# Helix and Strand Against a Target Edge: Redesigning a Small Binder

## The target and its site

The target is a DUF7718 domain-containing protein from an unclassified member of the Spirochaetota. "DUF" marks a domain of unknown function, and the sequence used here may be only one domain of the protein. The binder is a minibinder of 71 residues.

Target sequence: MSKRKGLIVPERDFIIFINEMTRLFVYFNYNKTELLNFVVKLEIYFMNKWTEIERYDCYHSVVHKDILNKKGEKIRTVSYPLVDQKSGVNFAINDFRENHEIYIWRFLNEKQ

Starting binder sequence: MTEEEKELLEDVLEVAKFVFELFADEKATLKSIGLNEENGKPFATATIRVETDNGDLRIQPTARLKERLEN

The predicted pose of the binder on its target:
């Protein structure tokens, strides 16, 4: 029974440490049968803080990835309209697991 | 243990279950689970080790009580 009487949906997340300087932050919200939304961030330890470099979410019901610069500004968005939201978390985690070195190289070598 | 703390442990186990489903093709092991406190508010964490061909992943599920303070 979904009771919303002044209660909020529990905030649930987990962190995947790929190595000491690279992690995935995964936030998600679902009911018993359906994932409602999610965020998956690729973060690196950069200049003494965990810094988001790329991020998936399903805002507006389309899975998309934002690519960020060193100022934290979005410089590009990639949309994945054929990836349903239910599969989107796994899709995002697998992309970052497989490709994080490429994305880190892009972030470190971009002009800022 | 309070009812709030029991709910947090149940919630973090649900997050852990989600992690185990995501890594079903790999060897995942629950290494620890427990309650912590931050700013007077309890939260629960767990640690899962996933053994992969390219080394181990350390995964930390977390459950918190989130209040939507009228936003």
């Amino acid at each position: 029974m979904s009771k919303r009487k002044g209660l909020i949906v529990p905030e649930r997340d987990f962190i995947i440490f790929i190595n000491e300087m690279t992690r995935l932050f995964v936030y998600f919200n679902y009911n018993k049968t359906e994932l409602l939304n999610f965020v998956v961030k690729l973060e690196i330890y950069f200049m003494n803080k965990w810094t988001e470099i790329e991020r998936y979410d399903c805002y507006h019901s389309v899975v998309h990835k934002d690519i960020l610069n060193k100022k934290g500004e979005k410089i590009r968005t990639v949309s994945y309209p054929l990836v349903d939201q239910k599969s989107g978390v796994n899709f995002a985690i697998n992309d970052f697991r497989e490709n994080h070195e490429i994305y880190i190289w892009r972030f470190l070598n971009e002009k800022q | 243990m309070t009812e709030e703390e029991k709910e947090l442990l149940e919630d973090v186990l649900e997050v852990a279950k989600f992690v185990f489903e995501l890594f079903a093709d790999e060897k995942a092991t629950l290494k620890s689970i427990g309650l912590n406190e931050e700013n007077g508010k309890p939260f629960a964490t767990a640690t899962i080790r996933v053994e992969t061909d390219n080394g181990d992943l350390r995964i930390q599920p977390t459950a918190r009580l989130k209040e939507r303070l009228e936003n």

The site centers on a target strand running from L7 to I18, with F28 on a neighboring strand and V89, N90, I93 and R97 on a helix. It mixes greasy side chains (I8, F14, I16) with charged ones (E11, R12, D13, R97).

The binder meets it with two elements. Helix 1 lays V15, F18, V19, L22 and F23 over the greasy patch, and just past it E26 forms a salt bridge with the target's R97. Strand 3 runs alongside the target strand, pairing backbone to backbone.

Everything reported here, the structures as well as the outcomes, was computed by modelling the complex and judging its interface; nothing was measured in a lab. Each step tried mutations on the best design so far, called the reference.

## L22 and E26 on helix 1

Step 1 changed E to K at position 26 and E to D at position 67. In the reference, E26 held its salt bridge with the target's R97, while E67, on strand 3, had no steady contact. The pair came out behind in the prediction, so the starting design remained the reference. K26 found no steady partner, and neither did D67. Elsewhere, the binder's F23 lost its packing on I16 and R68 its packing on I8. A likely reason is that K26 put a positive charge near the positive R97.

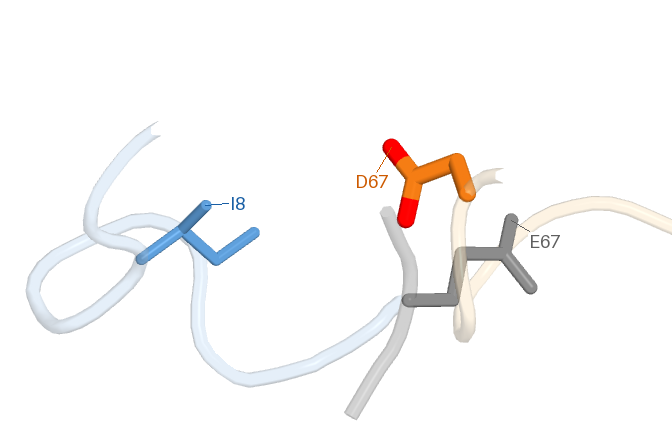
E67D on strand 3, with the old side chain in gray, the new one in orange and the target's I8 in blue. Dashes in these pictures mark polar contacts in a single prediction; only those that persist from model to model count as bonds in the text.

Step 2 took L to E at position 22 and E to S at position 26. L22 packed on the target's F14, V89 and N90, and E26 again held R97. Predicted binding was much weaker, and the reference stayed as it was. E22 kept only a light touch on N90, and S26 had no steady contact. New backbone pairing near the end of strand 3, from K66 to V9 and from R68 to L7, did not make up for it. The charged glutamate probably sat poorly in a greasy spot.

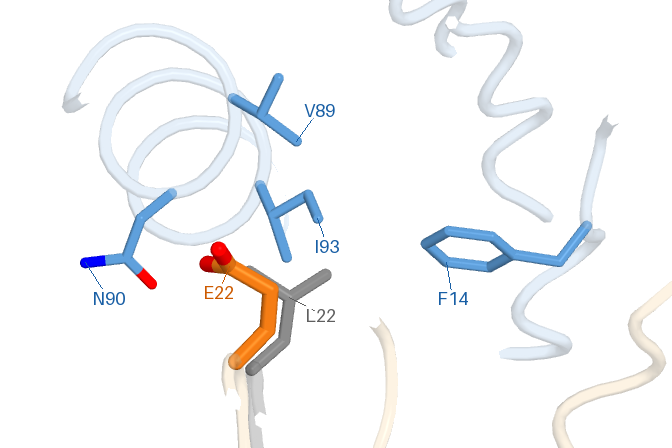
L22E on helix 1, with the target's F14, V89, N90 and I93.

Step 3 tried L to F at position 22, together with K to Q at position 66. L22 had the same three partners as before, and K66, on strand 3, packed on the target's E11. This version came out behind, and the reference was kept. F22 packed on V89, N90 and I93 but no longer on F14, and Q66 made only light contact with I8, V9 and E11. Phenylalanine may simply be too bulky to settle against F14 here, though the change at 66 could share the blame.

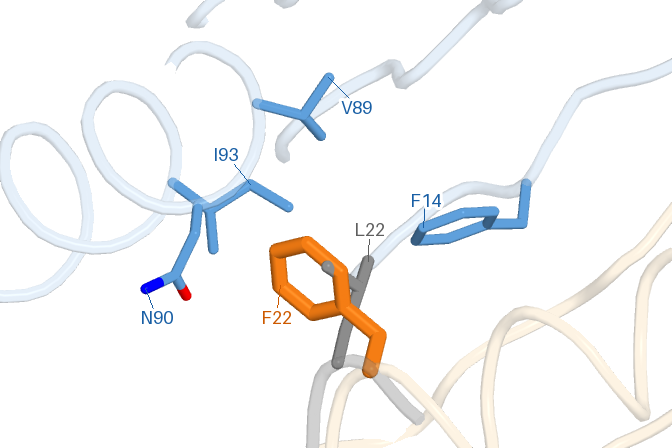
L22F on helix 1, with the target's F14, V89, N90 and I93.

## Where helix 1 begins and strand 3 ends

Step 4 changed E to K at position 10 and D to T at position 11, both early in helix 1. E10 had no steady contact, and D11 only grazed the target's P10. The pair came out ahead in the prediction and became the new reference. T11 packed on P10 and R12, while K10 still touched nothing steadily. K66 also gained a backbone hydrogen bond with V9, though R68 lost its packing on I8. Threonine, uncharged and with a small greasy methyl group, may rest more easily against the proline.

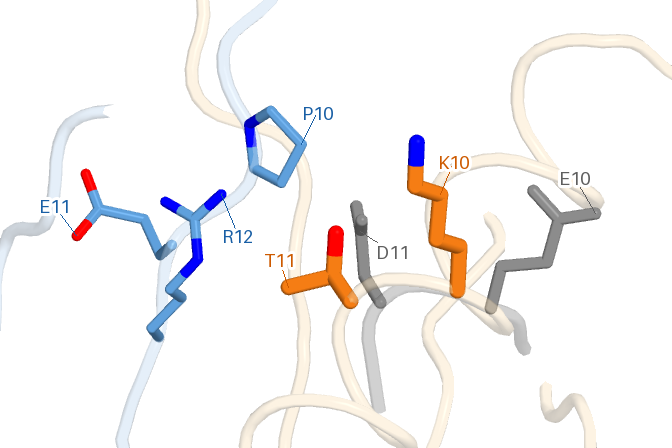
E10K and D11T at the start of helix 1, with the target's P10, E11 and R12.

Step 5 combined F to D at position 23 with R to K at position 68. F23 packed on the target's I16 and R97, and R68 paired backbone to backbone with G6. Predicted binding was far weaker, and the step 4 design remained the reference. Neither new residue was placed reliably enough for its contacts to be read. The likeliest cost is at 23, where a small charged side chain cannot replace a large aromatic one against I16.

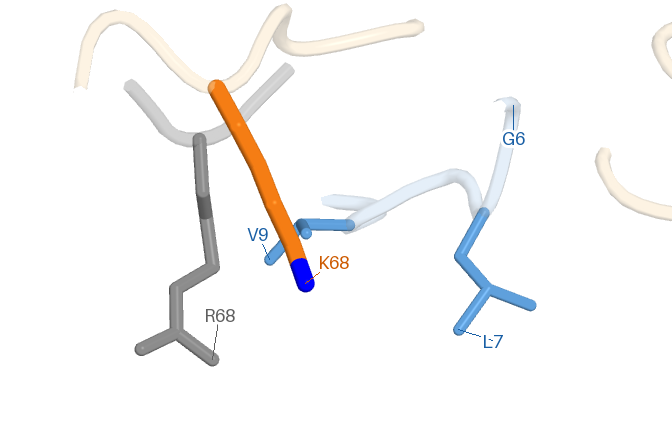
R68K near the end of strand 3, with the target's G6, L7 and V9.

Step 6 put two large aromatics side by side on strand 3: R to F at position 64 and L to W at position 65. R64 paired through its backbone with the target's E11, and L65 packed on I8. The design came out behind, so the reference did not change. W65 reached I8, V9 and P10, but F64 touched V9, P10 and E11 only lightly and its backbone bond to E11 was gone. T11 also let go of R12. The lost strand pairing may have outweighed the extra greasy surface.

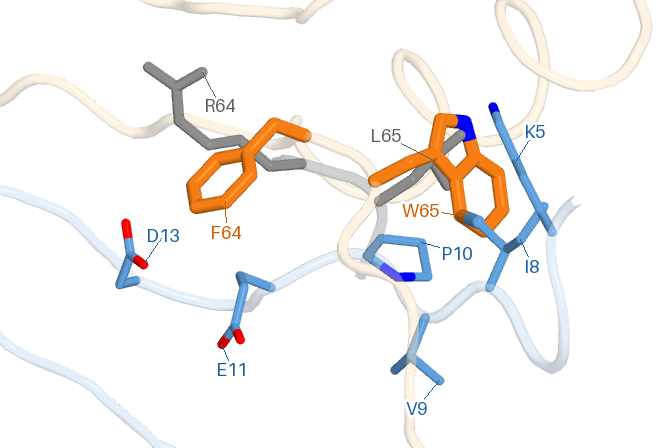
R64F and L65W on strand 3, with the target's K5, I8, V9, P10, E11 and D13.

Step 7 changed A to R at position 63 and R to V at position 68. A63 barely met the target's E11, and R68 had its backbone bond with G6. Although R63 looked busy, the prediction placed this design far behind, and the reference held. The R63 side chain formed a salt bridge with D13, hydrogen bonds to the backbone of E11 and D13, and packing on E11 and R12. Yet neighboring T62 lost its backbone pairing with D13, T11 lost P10 and R12, and V68 only brushed R4 and V9. A large arginine at 63 may have disturbed the strand pairing beside it.

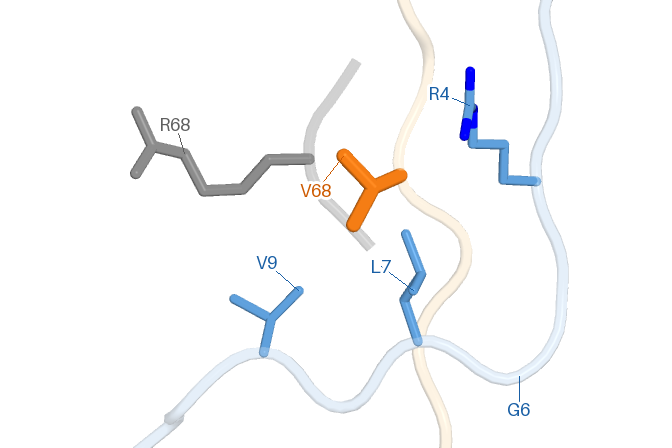
R68V near the end of strand 3, with the target's R4, G6, L7 and V9.

## The middle of strand 3

Step 8 took L to T at position 57 and Q to E at position 60. L57 packed on the target's I16; Q60 paired through its backbone with I15 and packed on F17. Predicted binding was weaker, and the reference stood. E60 kept all of Q60's contacts, but T57 made only light contact with I16 and F17. Threonine is smaller and more polar than leucine, which probably left I16 less well covered.

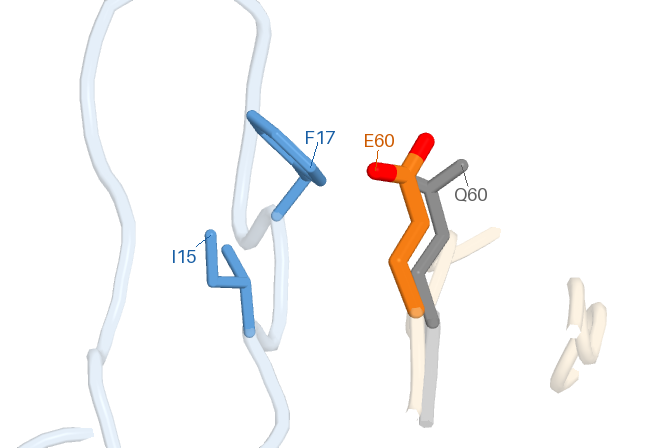
Q60E on strand 3, with the target's I15 and F17.

Step 9 returned to two positions seen before, with L to I at position 22 and K to Y at position 66. L22 now packed on the target's F14 and N90. K66 had a backbone bond with V9 as well as packing and a salt bridge with E11. The result was level with the reference, which was retained. I22 packed on F14 and I93, and Y66 packed on V9 and E11 without the salt bridge or the backbone bond. T11's packing on R12 and R64's backbone bond with E11 were lost too. Both new side chains kept sizeable greasy surface on the target, which may have balanced those losses.

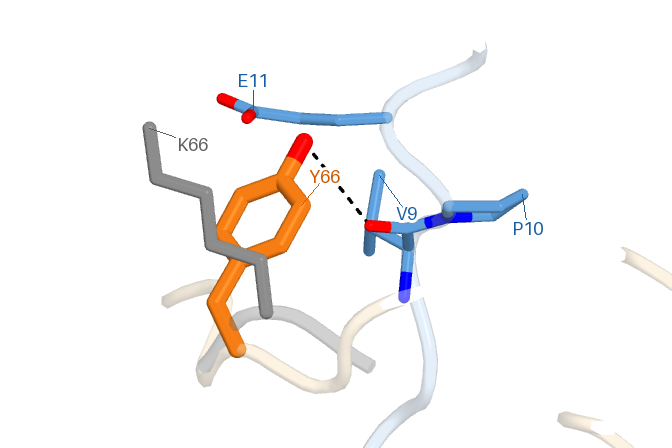
K66Y on strand 3, with the target's V9, P10 and E11.

## The two ends of the interface

Step 10 changed E to L at position 7, near the start of helix 1, and R to E at position 68. The binder's E7 packed on the target's P10, and R68 paired through its backbone with G6. The design came out ahead and was carried forward as the new reference. The binder's L7 had no steady contact, but E68 paired backbone to backbone with the target's L7 and packed on V9, and E67 now packed on G6 and I8. The firmer hold at this end of the strand may be the reason, though the two mutations were not separated.

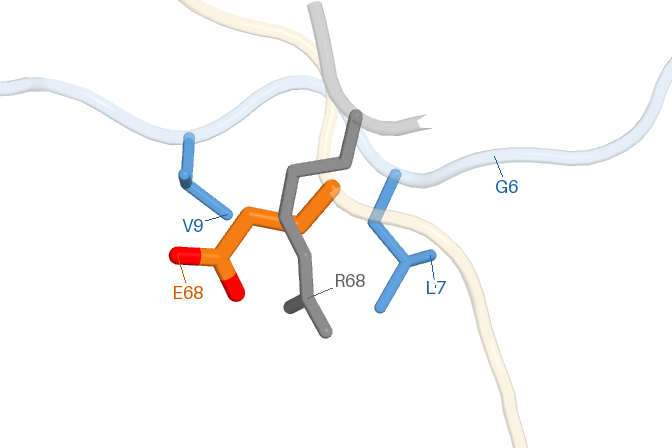
R68E near the end of strand 3, with the target's G6, L7 and V9.

Step 11 brought E to P at position 14, within helix 1, and L to N at position 65. E14 only grazed the target's R12, while L65 packed on I8 and P10. Predicted binding dropped sharply, leaving the reference in place. P14 touched nothing steadily and N65 kept only I8. E67 lost G6 and I8, and E68 lost its backbone bond with the target's L7. Proline commonly disrupts helices, so the harm may have come through the binder's own shape, but the polar asparagine may also have hurt.

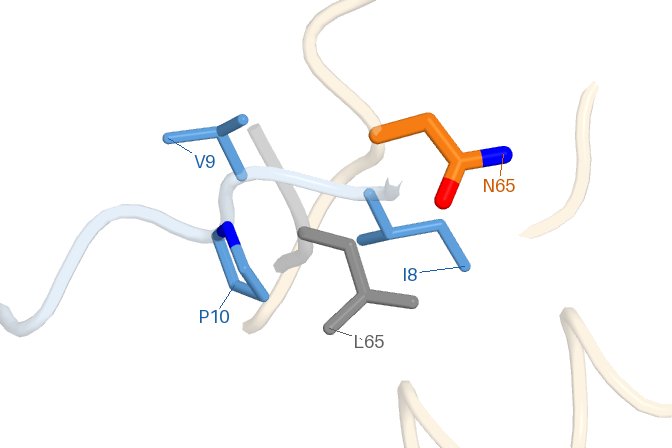
L65N on strand 3, with the target's I8, V9 and P10.

## F23, F18 and E26 on helix 1

Step 12 paired F to N at position 23 with E to D at position 70, in the loop after strand 3. F23 packed on the target's I16 and R97, and E70 on L7. The design fell far behind, and the reference was unchanged. N23 only brushed R97, D70 moved its packing to K3, and E67 lost I8. As with aspartate at 23, a small polar side chain probably left I16 uncovered.

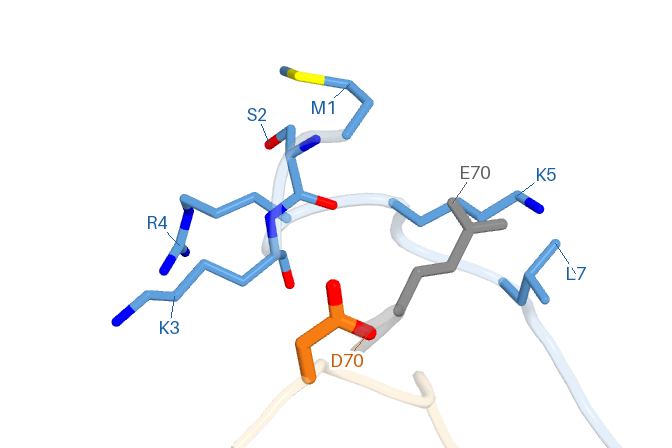
E70D in the loop after strand 3, with the target's M1, S2, K3, R4, K5 and L7.

Step 13 changed F to L at position 18 and E to K at position 26. F18 packed on the target's F14, F28 and V89, and E26 held its salt bridge with R97. Predicted binding was much weaker, so the reference remained. L18 kept only F28, and K26 again had no steady contact. L22 traded N90 for V89, L57 gained R97, and E67 lost I8. Leucine is smaller than phenylalanine and probably filled the space less well, while K26 may have added repulsion with R97.

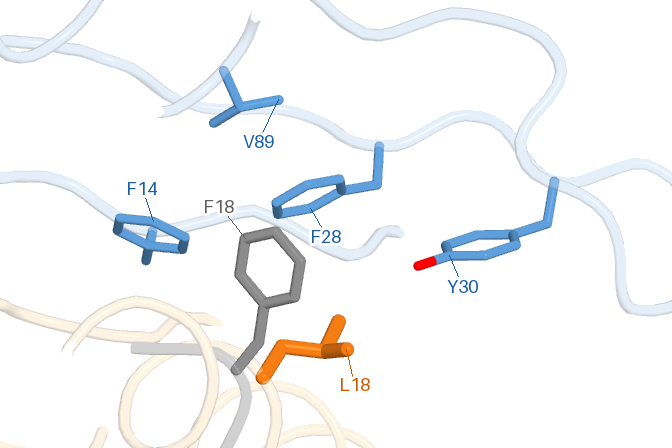
F18L on helix 1, with the target's F14, F28, Y30 and V89.

Step 14 tried E to F at position 26 and E to Q at position 68. E26 had the salt bridge with R97; E68 paired with the target's L7 and packed on V9. There was no real difference in the prediction, and the reference was kept. F26 made no steady contact, while Q68 kept both of E68's. L57 gained R97 and Q60 lost F17. Losing the salt bridge carried no clear cost here, perhaps because uncharged phenylalanine does not repel R97 as lysine would.

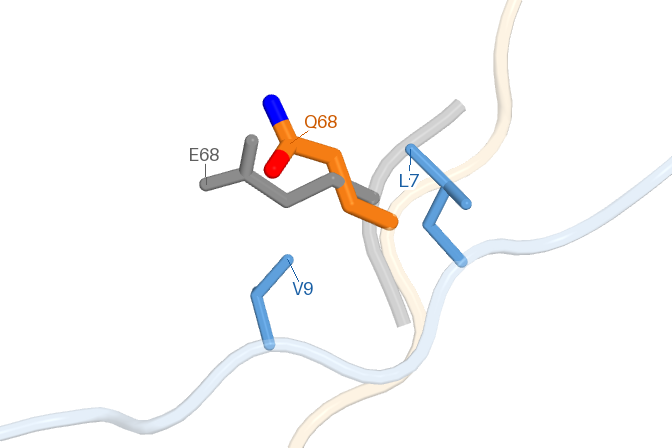
E68Q near the end of strand 3, with the target's L7 and V9.

## Strand 3 between positions 58 and 68

Step 15 combined I to M at position 59 with E to K at position 68. I59 packed on the target's F14 and I16, and E68 had its usual hold on L7 and V9. The design came out far behind, and the reference stayed put. K68 kept both of E68's contacts, but M59 packed only on I16. The flexible methionine may cover F14 less well than the compact, branched isoleucine.

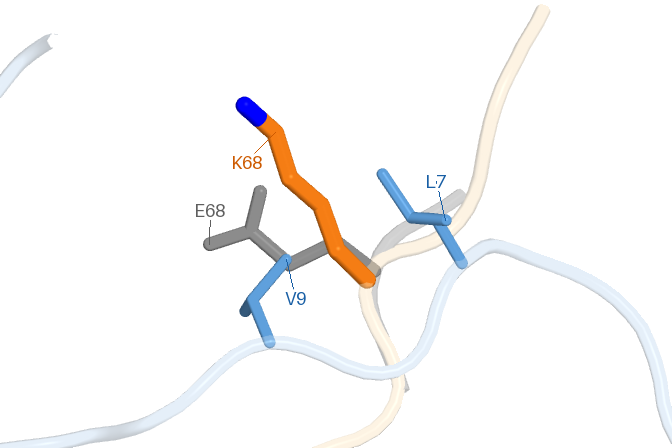
E68K near the end of strand 3, with the target's L7 and V9.

Step 16 changed R to L at position 58 and K to Q at position 66. R58 paired with and packed on the target's F17; K66 did the same with V9. Predicted binding was far weaker, so nothing was carried forward. L58 kept its contacts, whereas Q66 only lightly touched L7, I8, V9 and E11, and E67 lost G6 and I8. Glutamine at 66 kept neither the backbone bond nor the firm packing that tyrosine had retained, a plausible cause, though losing the charge at 58 may matter too.

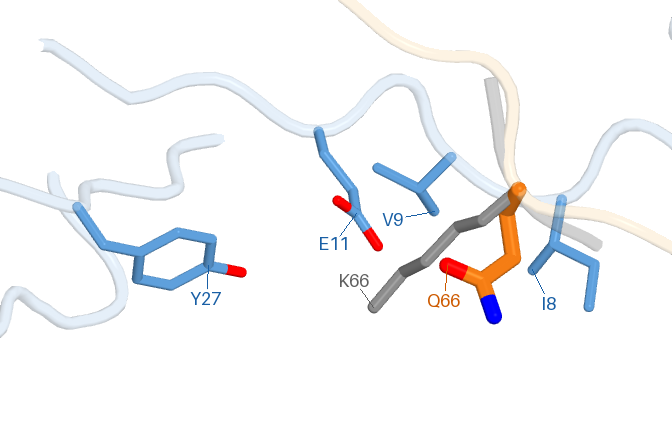
K66Q on strand 3, with the target's I8, V9, E11 and Y27.

Step 17 took Q to K at position 60 and A to V at position 63. Q60 paired with the target's I15 and packed on F17, and A63 barely met E11. This design came out ahead and became the reference. K60 kept Q60's contacts, V63 lightly touched P10, E11 and R12, and V15 lost its packing on F14. The contacts explain little of the gain; valine's slightly larger greasy surface may have helped.

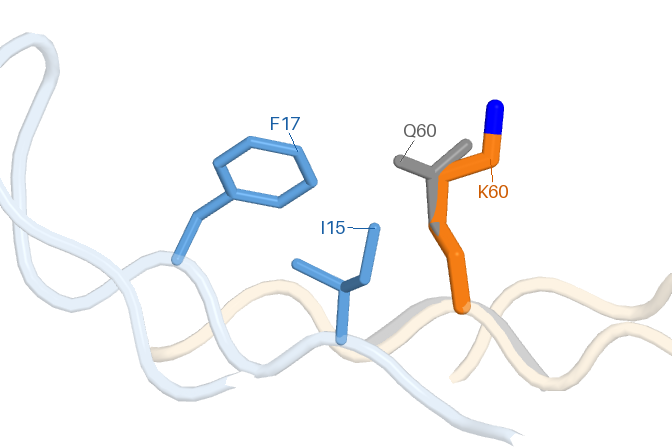
Q60K on strand 3, with the target's I15 and F17.

Step 18 changed K back to Q at position 60 and took E to R at position 68. K60 held I15 and F17, and E68 held L7 and V9. The outcome was a tie, and the reference was retained. Both new residues kept the contacts of the old ones, which may be why so little changed.

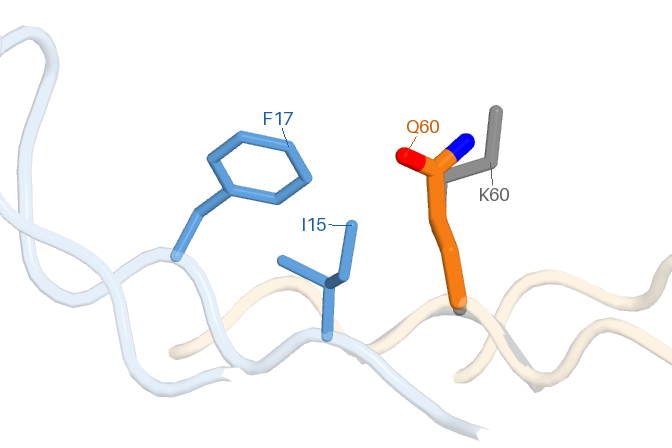
K60Q on strand 3, with the target's I15 and F17.

## The best design

The best design overall was the one from step 17. It differs from the start by E7L, E10K, D11T, Q60K, A63V and R68E, and its predicted binding is far stronger than the starting design's.

Final binder sequence: MTEEEKLLLKTVLEVAKFVFELFADEKATLKSIGLNEENGKPFATATIRVETDNGDLRIKPTVRLKEELEN

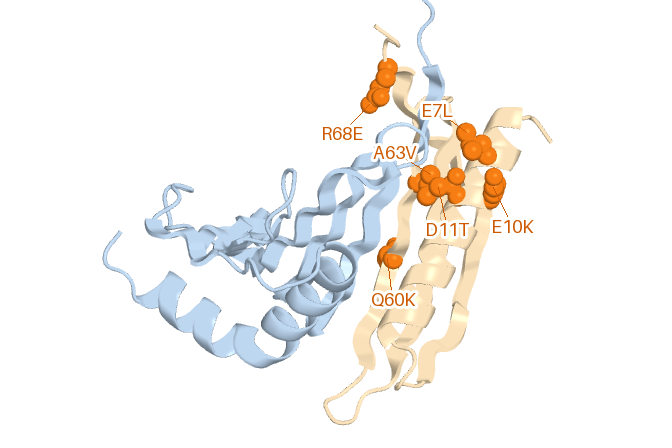
The whole final complex, with the target in pale blue, the binder in pale orange and the side chains that differ from the start as orange spheres.

## What this target wants from a binder

The predictions favor a greasy helix face over F14, I16, F28 and V89. Positions 18 and 23 look best as phenylalanine: every smaller replacement fell far behind, though always alongside a second mutation. Position 22 favors leucine or isoleucine; phenylalanine did worse and glutamate much worse, again in company. Near R97, glutamate or phenylalanine at 26 was acceptable, while lysine was in a losing pair both times. Early in the helix, threonine at 11 suits P10 and R12, and proline within the helix is best avoided.

On strand 3, the predictions favor leucine at 57, isoleucine at 59 and leucine at 65, facing I16, F14 and I8. They also favor unbroken backbone pairing along the target strand. At 63, small valine was in a winning pair and large arginine in a losing one. Position 66 favors lysine or tyrosine over glutamine. Positions 60 and 68 are more forgiving: glutamine and lysine both served at 60, and glutamate, glutamine and arginine at 68, where the backbone hold on L7 and packing on V9 seem to count for more than charge.